Student: The surface this minibinder covers combines beta strands with neighboring helices and loops, and mixes aromatic, aliphatic and charged side chains. It belongs to an SMI1/KNR4 family protein from Escherichia.

The target sequence is: MKLKKALDYTFLINKLKAQGIIFYAGLSEAEITAIEQTFNFRFPLDYKAFLHNALPATEGFIHWRQTLHSGKMEREVKQRLKIPLDGILYDVMKNNFWFDIWGEKLLNLDSRKDHFDKISNQCPVLIPLYKHRYMSTSSYTGGNPVYSIYNSDIICAGNDLSSWIKTEFNLSLPGNYQTDKKPVQFWDDFL

The starting binder, 82 residues long, is: MVELTPERLARKLLALAERFGKPGDPKLEDALRAALRYEEYRDDPEEFVRLMREAFLEWAKGNRELEMRVRAAFDQYDRRKR

The predicted pose of the binder on its target:
């Protein structure tokens, strides 16, 4: 019951349309599969269901369909996927950002970068949602937190997709759902 | 869980000011003044944090992304002093 309710985005999408957000037809299963193969990740089931229902097109959203038809758009989204780790690395290299739990901060910048790369090697992939918002892919079944990311300044923007949508777009929705945030390795260290 | 002291909180808030601040904004100047005076409040960390909260929330008012980040910093501090 909770999974079926979480996968039915018609109500939320209608609320977003009422706020002026433009939607195109949802992604087909073939399109979703092609995107997943192109970018080497799998959409968590809740975001997949949302995108299958309707594809948001308003400024700030990811033009997933266009990545299949434009090499420029494909490259832009590939770069977006690198931004979360690249932003942290920038602060590591330029602003001396380092958590004590990562061990000794090396003075040699090449060695420091190598150490950061080892630390971050197995972190869950974050996929872009909207502007600076990224969803973790750590749980395939869904309910992953959404982060807002500016370099090493990383915060939780929503405990799951629906909670994030409600908050981001100031939706007045019936019901009071308390959603626990699923833990996410590496990324939660910033919270 | 990384420990968050009032001094570390101030550093986080100053980093937000650097990223989002506009030169000449009097609310930014008030917020910076509050965060840079941690030594003056070493014996009263609750008052130091209270003053920062007032100044930074006022500075963030009207900017949704900034307000979200300022509130998150204080929420993090509140969790980690418990």

How is each mutant judged?

Tutor: Against the template, meaning the best design so far. Every structure and every effect on binding here is computed, not measured.

Student: What does p.Phe20Val + p.Arg80Leu do, in binder helices 1 and 4?

Tutor: It ranks worse than the start. Neither design is placed reliably on the target, so contacts cannot explain the difference.

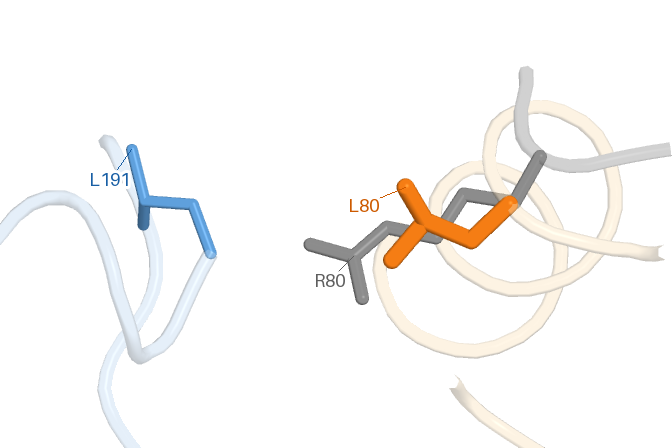
The p.Arg80Leu site with target Leu191; close-ups show the old side chain in gray, the new in orange and target residues in blue. Dashes in these pictures mark polar contacts in a single prediction; the text counts only contacts that most of the models share.

Student: And p.Arg69Lys, in helix 4?

Tutor: This mutant comes out behind in the prediction. Lysine keeps the positive charge, but the binder's placement is still too uncertain to interpret. The start remains the template.

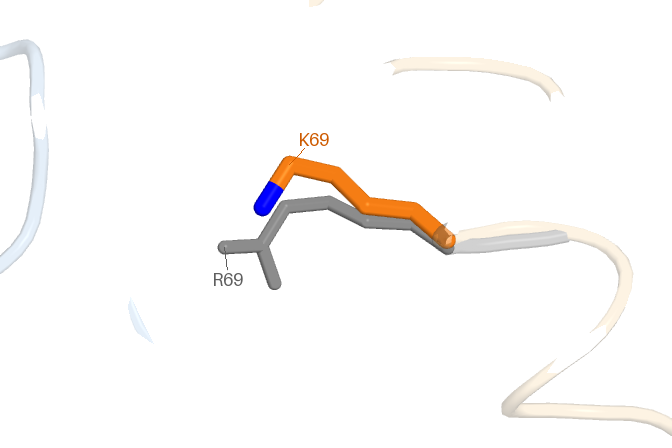
The p.Arg69Lys site, with the old binder laid onto the new pose and no target residue near enough to draw.

Student: What about p.Leu16Asn + p.Gln76Arg?

Tutor: The pair ranks far better and becomes the template. The binder now has a defined pose: Asn16 in helix 1 grazes target Asp153, and Arg76 in helix 4 rests against target Leu191. An amide may suit an acidic neighbor better than leucine does, and arginine offers a long stalk for packing, but neither substitution can be credited alone.

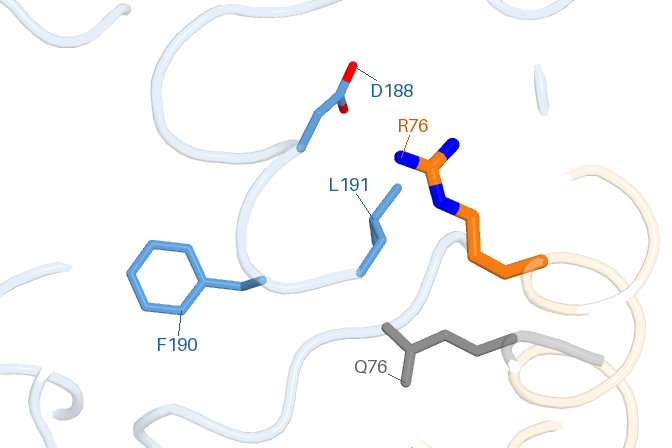
The p.Gln76Arg site with target Asp188, Phe190 and Leu191.

Student: How does p.Leu4Tyr fare, in the binder's opening loop?

Tutor: It is predicted to destabilize the complex, so leucine stays. Either side chain only brushes target Leu191. Elsewhere the binder gains a hydrogen bond to target Asp153 and packing against Tyr150, but loses packing against Leu191, Asp153 and Arg133. The larger ring may shift the binder without adding a useful contact itself.

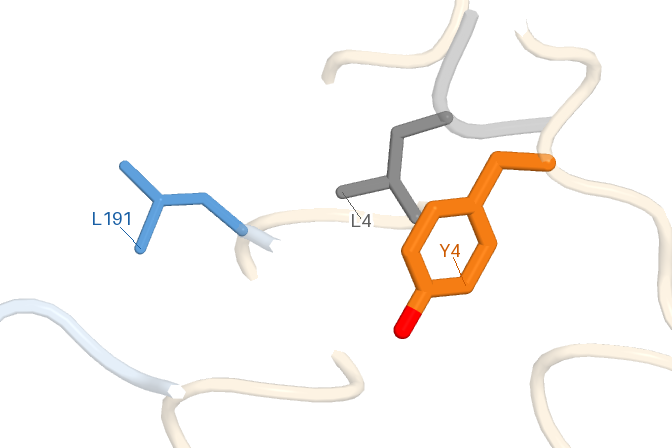
The p.Leu4Tyr site beside target Leu191.

Student: What happens with p.Leu66Ala + p.Met68Leu + p.Arg69His, all in helix 4?

Tutor: They are expected to enhance affinity and are carried forward. Binder Arg69 forms a salt bridge with target Asp153, but lies near the positive Arg133. His69 hydrogen-bonds to target Ser148 and Asp153 and still packs against Tyr150 and Ile155, plausibly with less repulsion. Binder Leu68 keeps methionine's contact with target Ile155 but leaves Arg133, while position 66 has no stable contact before or after. Their separate contributions are unknown.

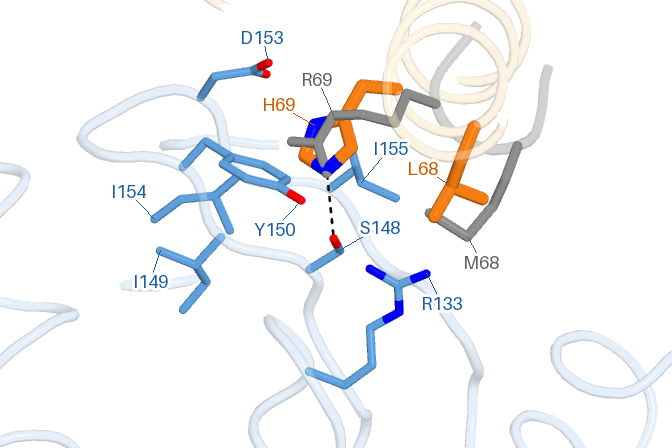
The p.Arg69His and p.Met68Leu sites with target Arg133, Ser148, Tyr150, Asp153 and Ile155.

Student: And p.Glu65Tyr, in the same helix?

Tutor: It ranks far worse. Binder Glu65 forms a salt bridge with target Arg133 and both packs against and hydrogen-bonds to Tyr150. With tyrosine, no reliable pose remains. The carboxylate appears valuable despite the target's acidic Glu168 nearby.

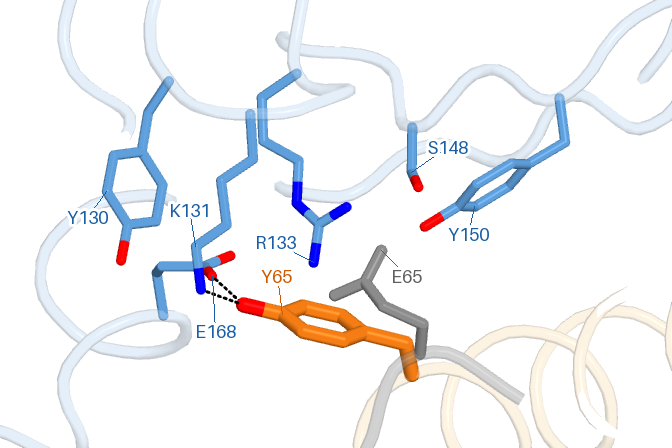
The p.Glu65Tyr site with target Arg133, Ser148, Tyr150 and Glu168.

Student: What comes of p.Arg19Ile + p.Phe20Glu + p.His69Met?

Tutor: A large predicted destabilization of the complex. In the template, Arg19 and Phe20 of helix 1 join His69 around target Tyr150, and Arg19 hydrogen-bonds to its backbone. The mutant cannot be placed with confidence. Disrupting that cluster is a plausible cause, though no single substitution can be blamed.

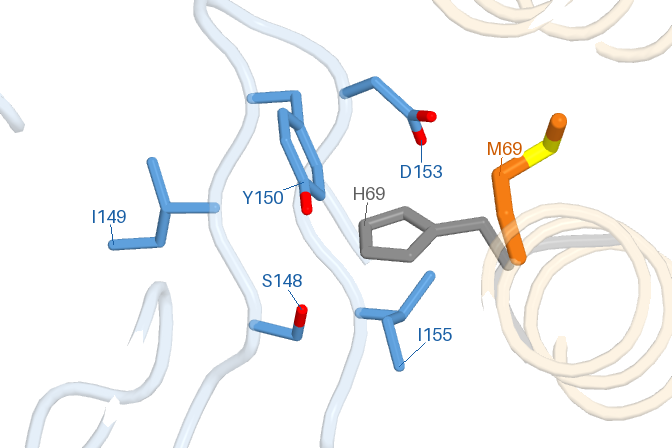
The p.His69Met site, laid onto the earlier pose, with target Ser148, Tyr150, Asp153 and Ile155.

Student: How about p.Val2His + p.Arg8Tyr + p.Arg76Met?

Tutor: That combination is expected to reduce affinity. In the opening loop, Val2 touches target Phe99, Ile101 and Asp189, whereas His2 keeps only Phe99. In helix 1, Arg8 lies against target Phe99 and hydrogen-bonds to the backbone of Asp189, Phe190 and Leu191; Tyr8 instead meets target Phe97. Binder Met76 retains arginine's packing against Leu191. The losses at positions 2 and 8 may both matter.

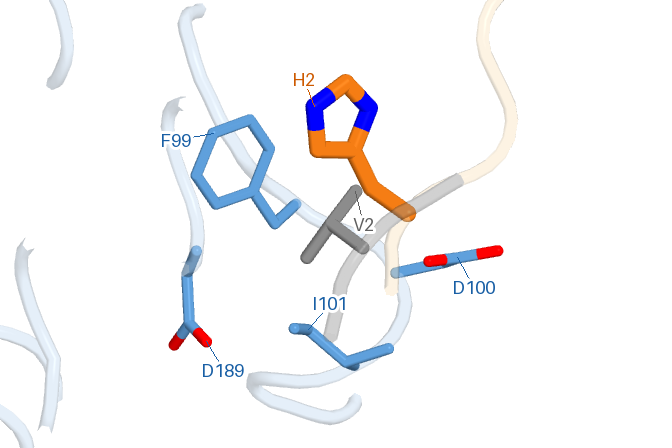
The p.Val2His site with target Phe99, Asp100, Ile101 and Asp189.

Student: Where does p.Lys22Asp + p.Leu68Arg land?

Tutor: Far behind in the prediction. Binder loop position 22 has no lasting target contact either way. Arg68 keeps leucine's packing against target Ile155, adding a backbone hydrogen bond to Ala157 and a salt bridge with Glu168, but it also approaches target Arg133. Repulsion may outweigh those gains, although Asp22 could contribute indirectly.

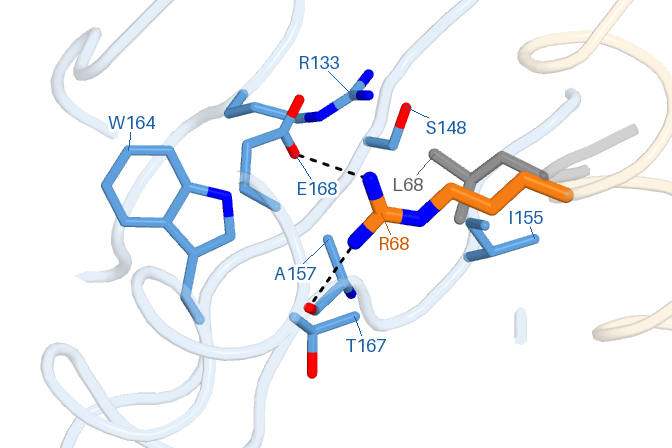
The p.Leu68Arg site with target Arg133, Ile155, Ala157 and Glu168.

Student: What does p.His69Val do alone?

Tutor: It is expected to reduce affinity sharply. Histidine's hydrogen bonds to target Ser148 and Asp153 are impossible for valine's side chain, and the pose becomes uncertain. Together with the methionine mutant, this suggests that hydrophobic packing alone is insufficient here.

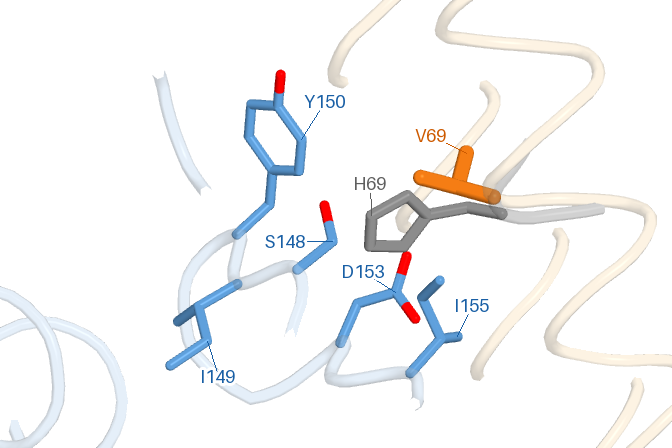
The p.His69Val site, laid onto the earlier pose, with target Ser148, Tyr150, Asp153 and Ile155.

Student: And p.Val2Tyr?

Tutor: This mutant ranks far worse. Tyrosine keeps valine's contact with target Phe99 but loses Ile101 and Asp189. Binder Arg8 also loses its packing against Phe99 and its bonds to the Asp189 and Phe190 backbone, and new backbone bonds from binder Arg64 and Arg79 apparently do not compensate. As with histidine, a ring seems to fit less well than compact valine.

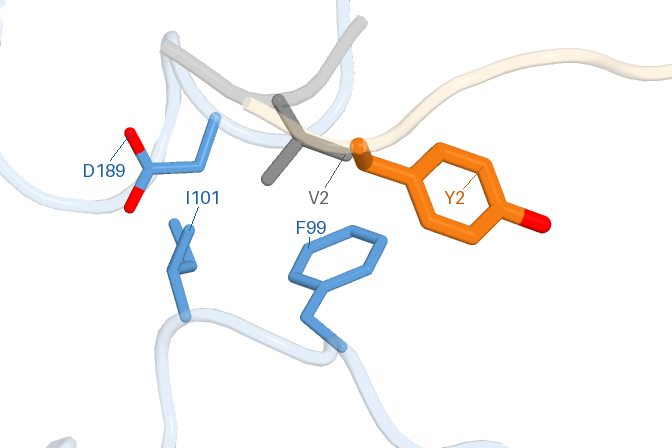
The p.Val2Tyr site with target Phe99, Ile101 and Asp189.

Student: What is the effect of p.Glu65Ala?

Tutor: It is predicted to destabilize the complex greatly. Alanine only grazes target Tyr150, losing the hydrogen bond there and the salt bridge with Arg133. Since small and large replacements both fare badly, the missing carboxylate is a likelier explanation than bulk.

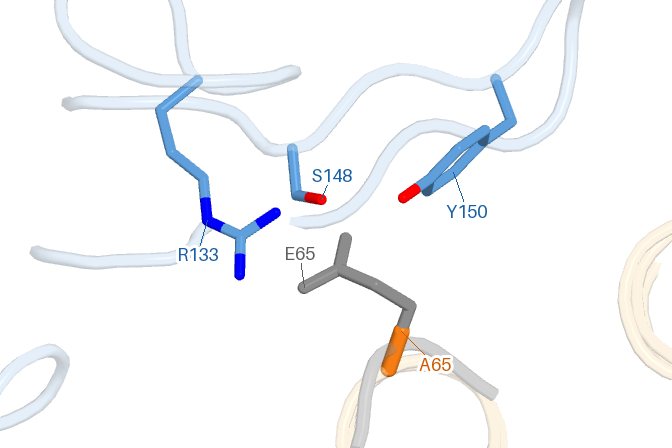
The p.Glu65Ala site with target Arg133, Ser148 and Tyr150.

Student: How does p.Leu28Arg, in helix 2, compare?

Tutor: It comes out ahead in the prediction and becomes the template. Neither residue makes steady contact with the target, and binder Arg19 loses its hydrogen bond to the target's Tyr150 backbone. The contacts do not explain this gain.

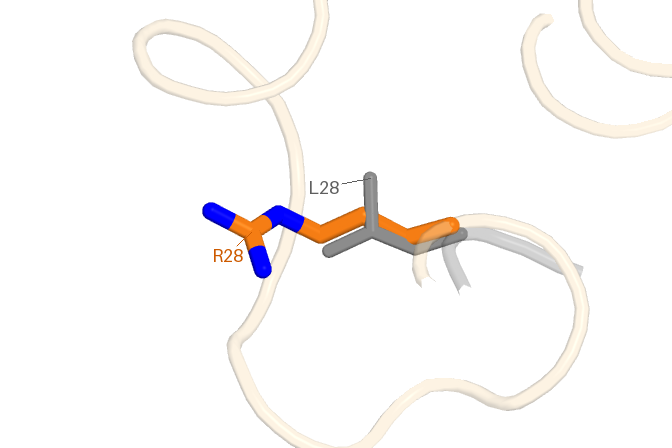
The p.Leu28Arg site, with no target residue near enough to draw.

Student: What about p.Met1Lys + p.Val2Asn + p.Glu65Tyr?

Tutor: Expected affinity falls steeply. In the template, Met1 brushes target Asp189, Val2 sits against Phe99, Ile101 and Asp189, and Glu65 pairs with Arg133. The mutant has no dependable placement. The earlier result for p.Glu65Tyr suggests it could suffice, but the loop substitutions may add to the loss.

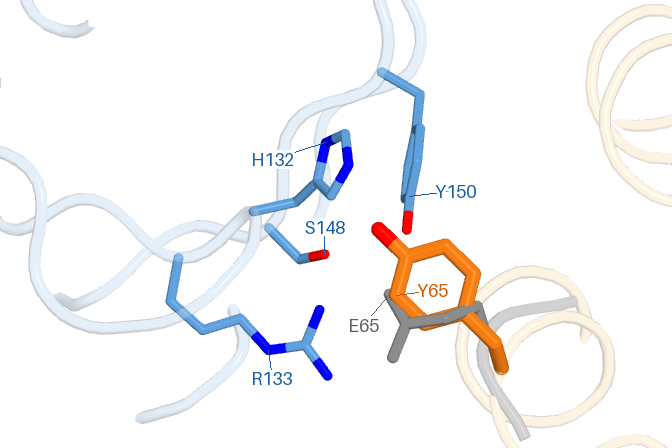
The p.Glu65Tyr site, laid onto the earlier pose, with target His132, Arg133, Ser148 and Tyr150.

Student: And p.Asn63Asp, in the loop before helix 4?

Tutor: It is predicted to stabilize the complex and joins the template. Neither side chain holds a target contact, but helix 1 adjusts: Arg11 hydrogen-bonds to the target's Asn95 backbone, Lys12 packs against target Asp153, and Asn16 meets target Tyr150 as Arg19 leaves it. Aspartate often favors the start of a helix, so the benefit may be indirect.

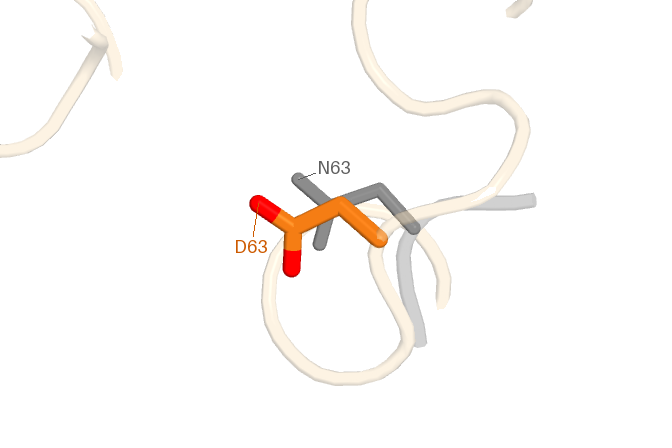
The p.Asn63Asp site, with no target residue within drawing range.

Student: What happens next door, with p.Arg64Gln?

Tutor: It ranks far worse, so arginine stays. Binder Arg64 forms a salt bridge with target Glu168 and hydrogen-bonds to its backbone, while glutamine makes no persistent contact. The helix 1 contacts just gained also disappear. Arginine's charge and reach probably help anchor this end of helix 4.

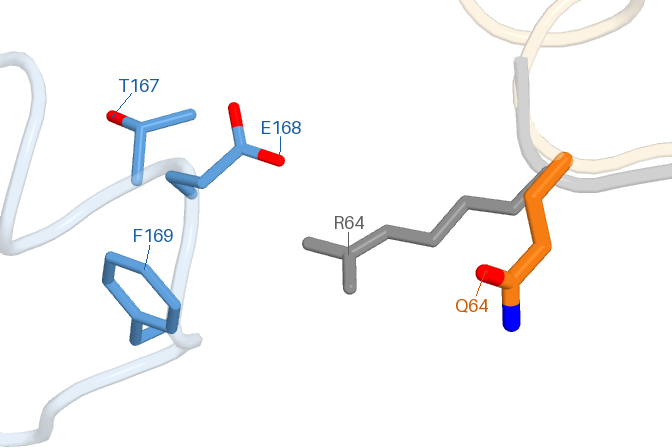
The p.Arg64Gln site with target Thr167, Glu168 and Phe169.

Student: Which design is best overall?

Tutor: The one carrying p.Leu16Asn + p.Leu28Arg + p.Asn63Asp + p.Leu66Ala + p.Met68Leu + p.Arg69His + p.Gln76Arg. It ranks far better than the start, with a confidently predicted interface.

Its sequence is: MVELTPERLARKLLANAERFGKPGDPKREDALRAALRYEEYRDDPEEFVRLMREAFLEWAKGDREAELHVRAAFDRYDRRKR

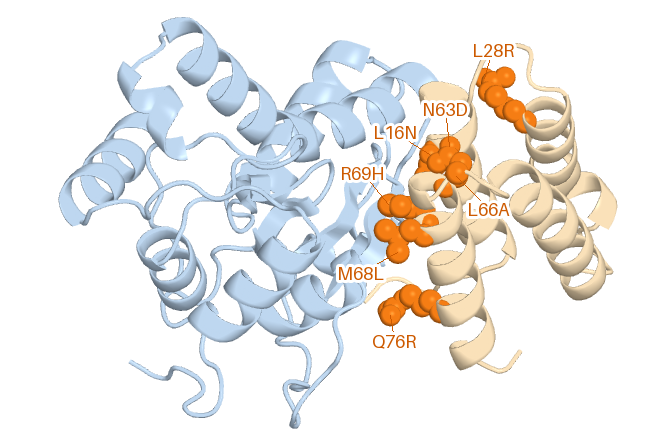
The whole final complex, with the target pale blue, the binder pale orange and side chains differing from the start as orange spheres.

Student: So what does this target want from a binder?

Tutor: The predictions favor matched polar groups on binder helix 4: arginine at 64 for target Glu168, glutamate at 65 for Arg133 and Tyr150, and histidine at 69 for Ser148 and Asp153. Leucine at 68 and arginine at 76 supply packing against target Ile155 and Leu191, though neither is assessed alone.

They also favor compact valine at binder position 2, against target Phe99 and Ile101. On helix 1, the preferred design has Arg8 and Lys12 bonding to the target backbone, Asn16 bonding to Asp153, and aromatic Phe20 against Tyr150.

They disfavor rings at position 2, loss of charge at 64 or 65, purely hydrophobic residues at 69 and, more tentatively, positive charge beside target Arg133.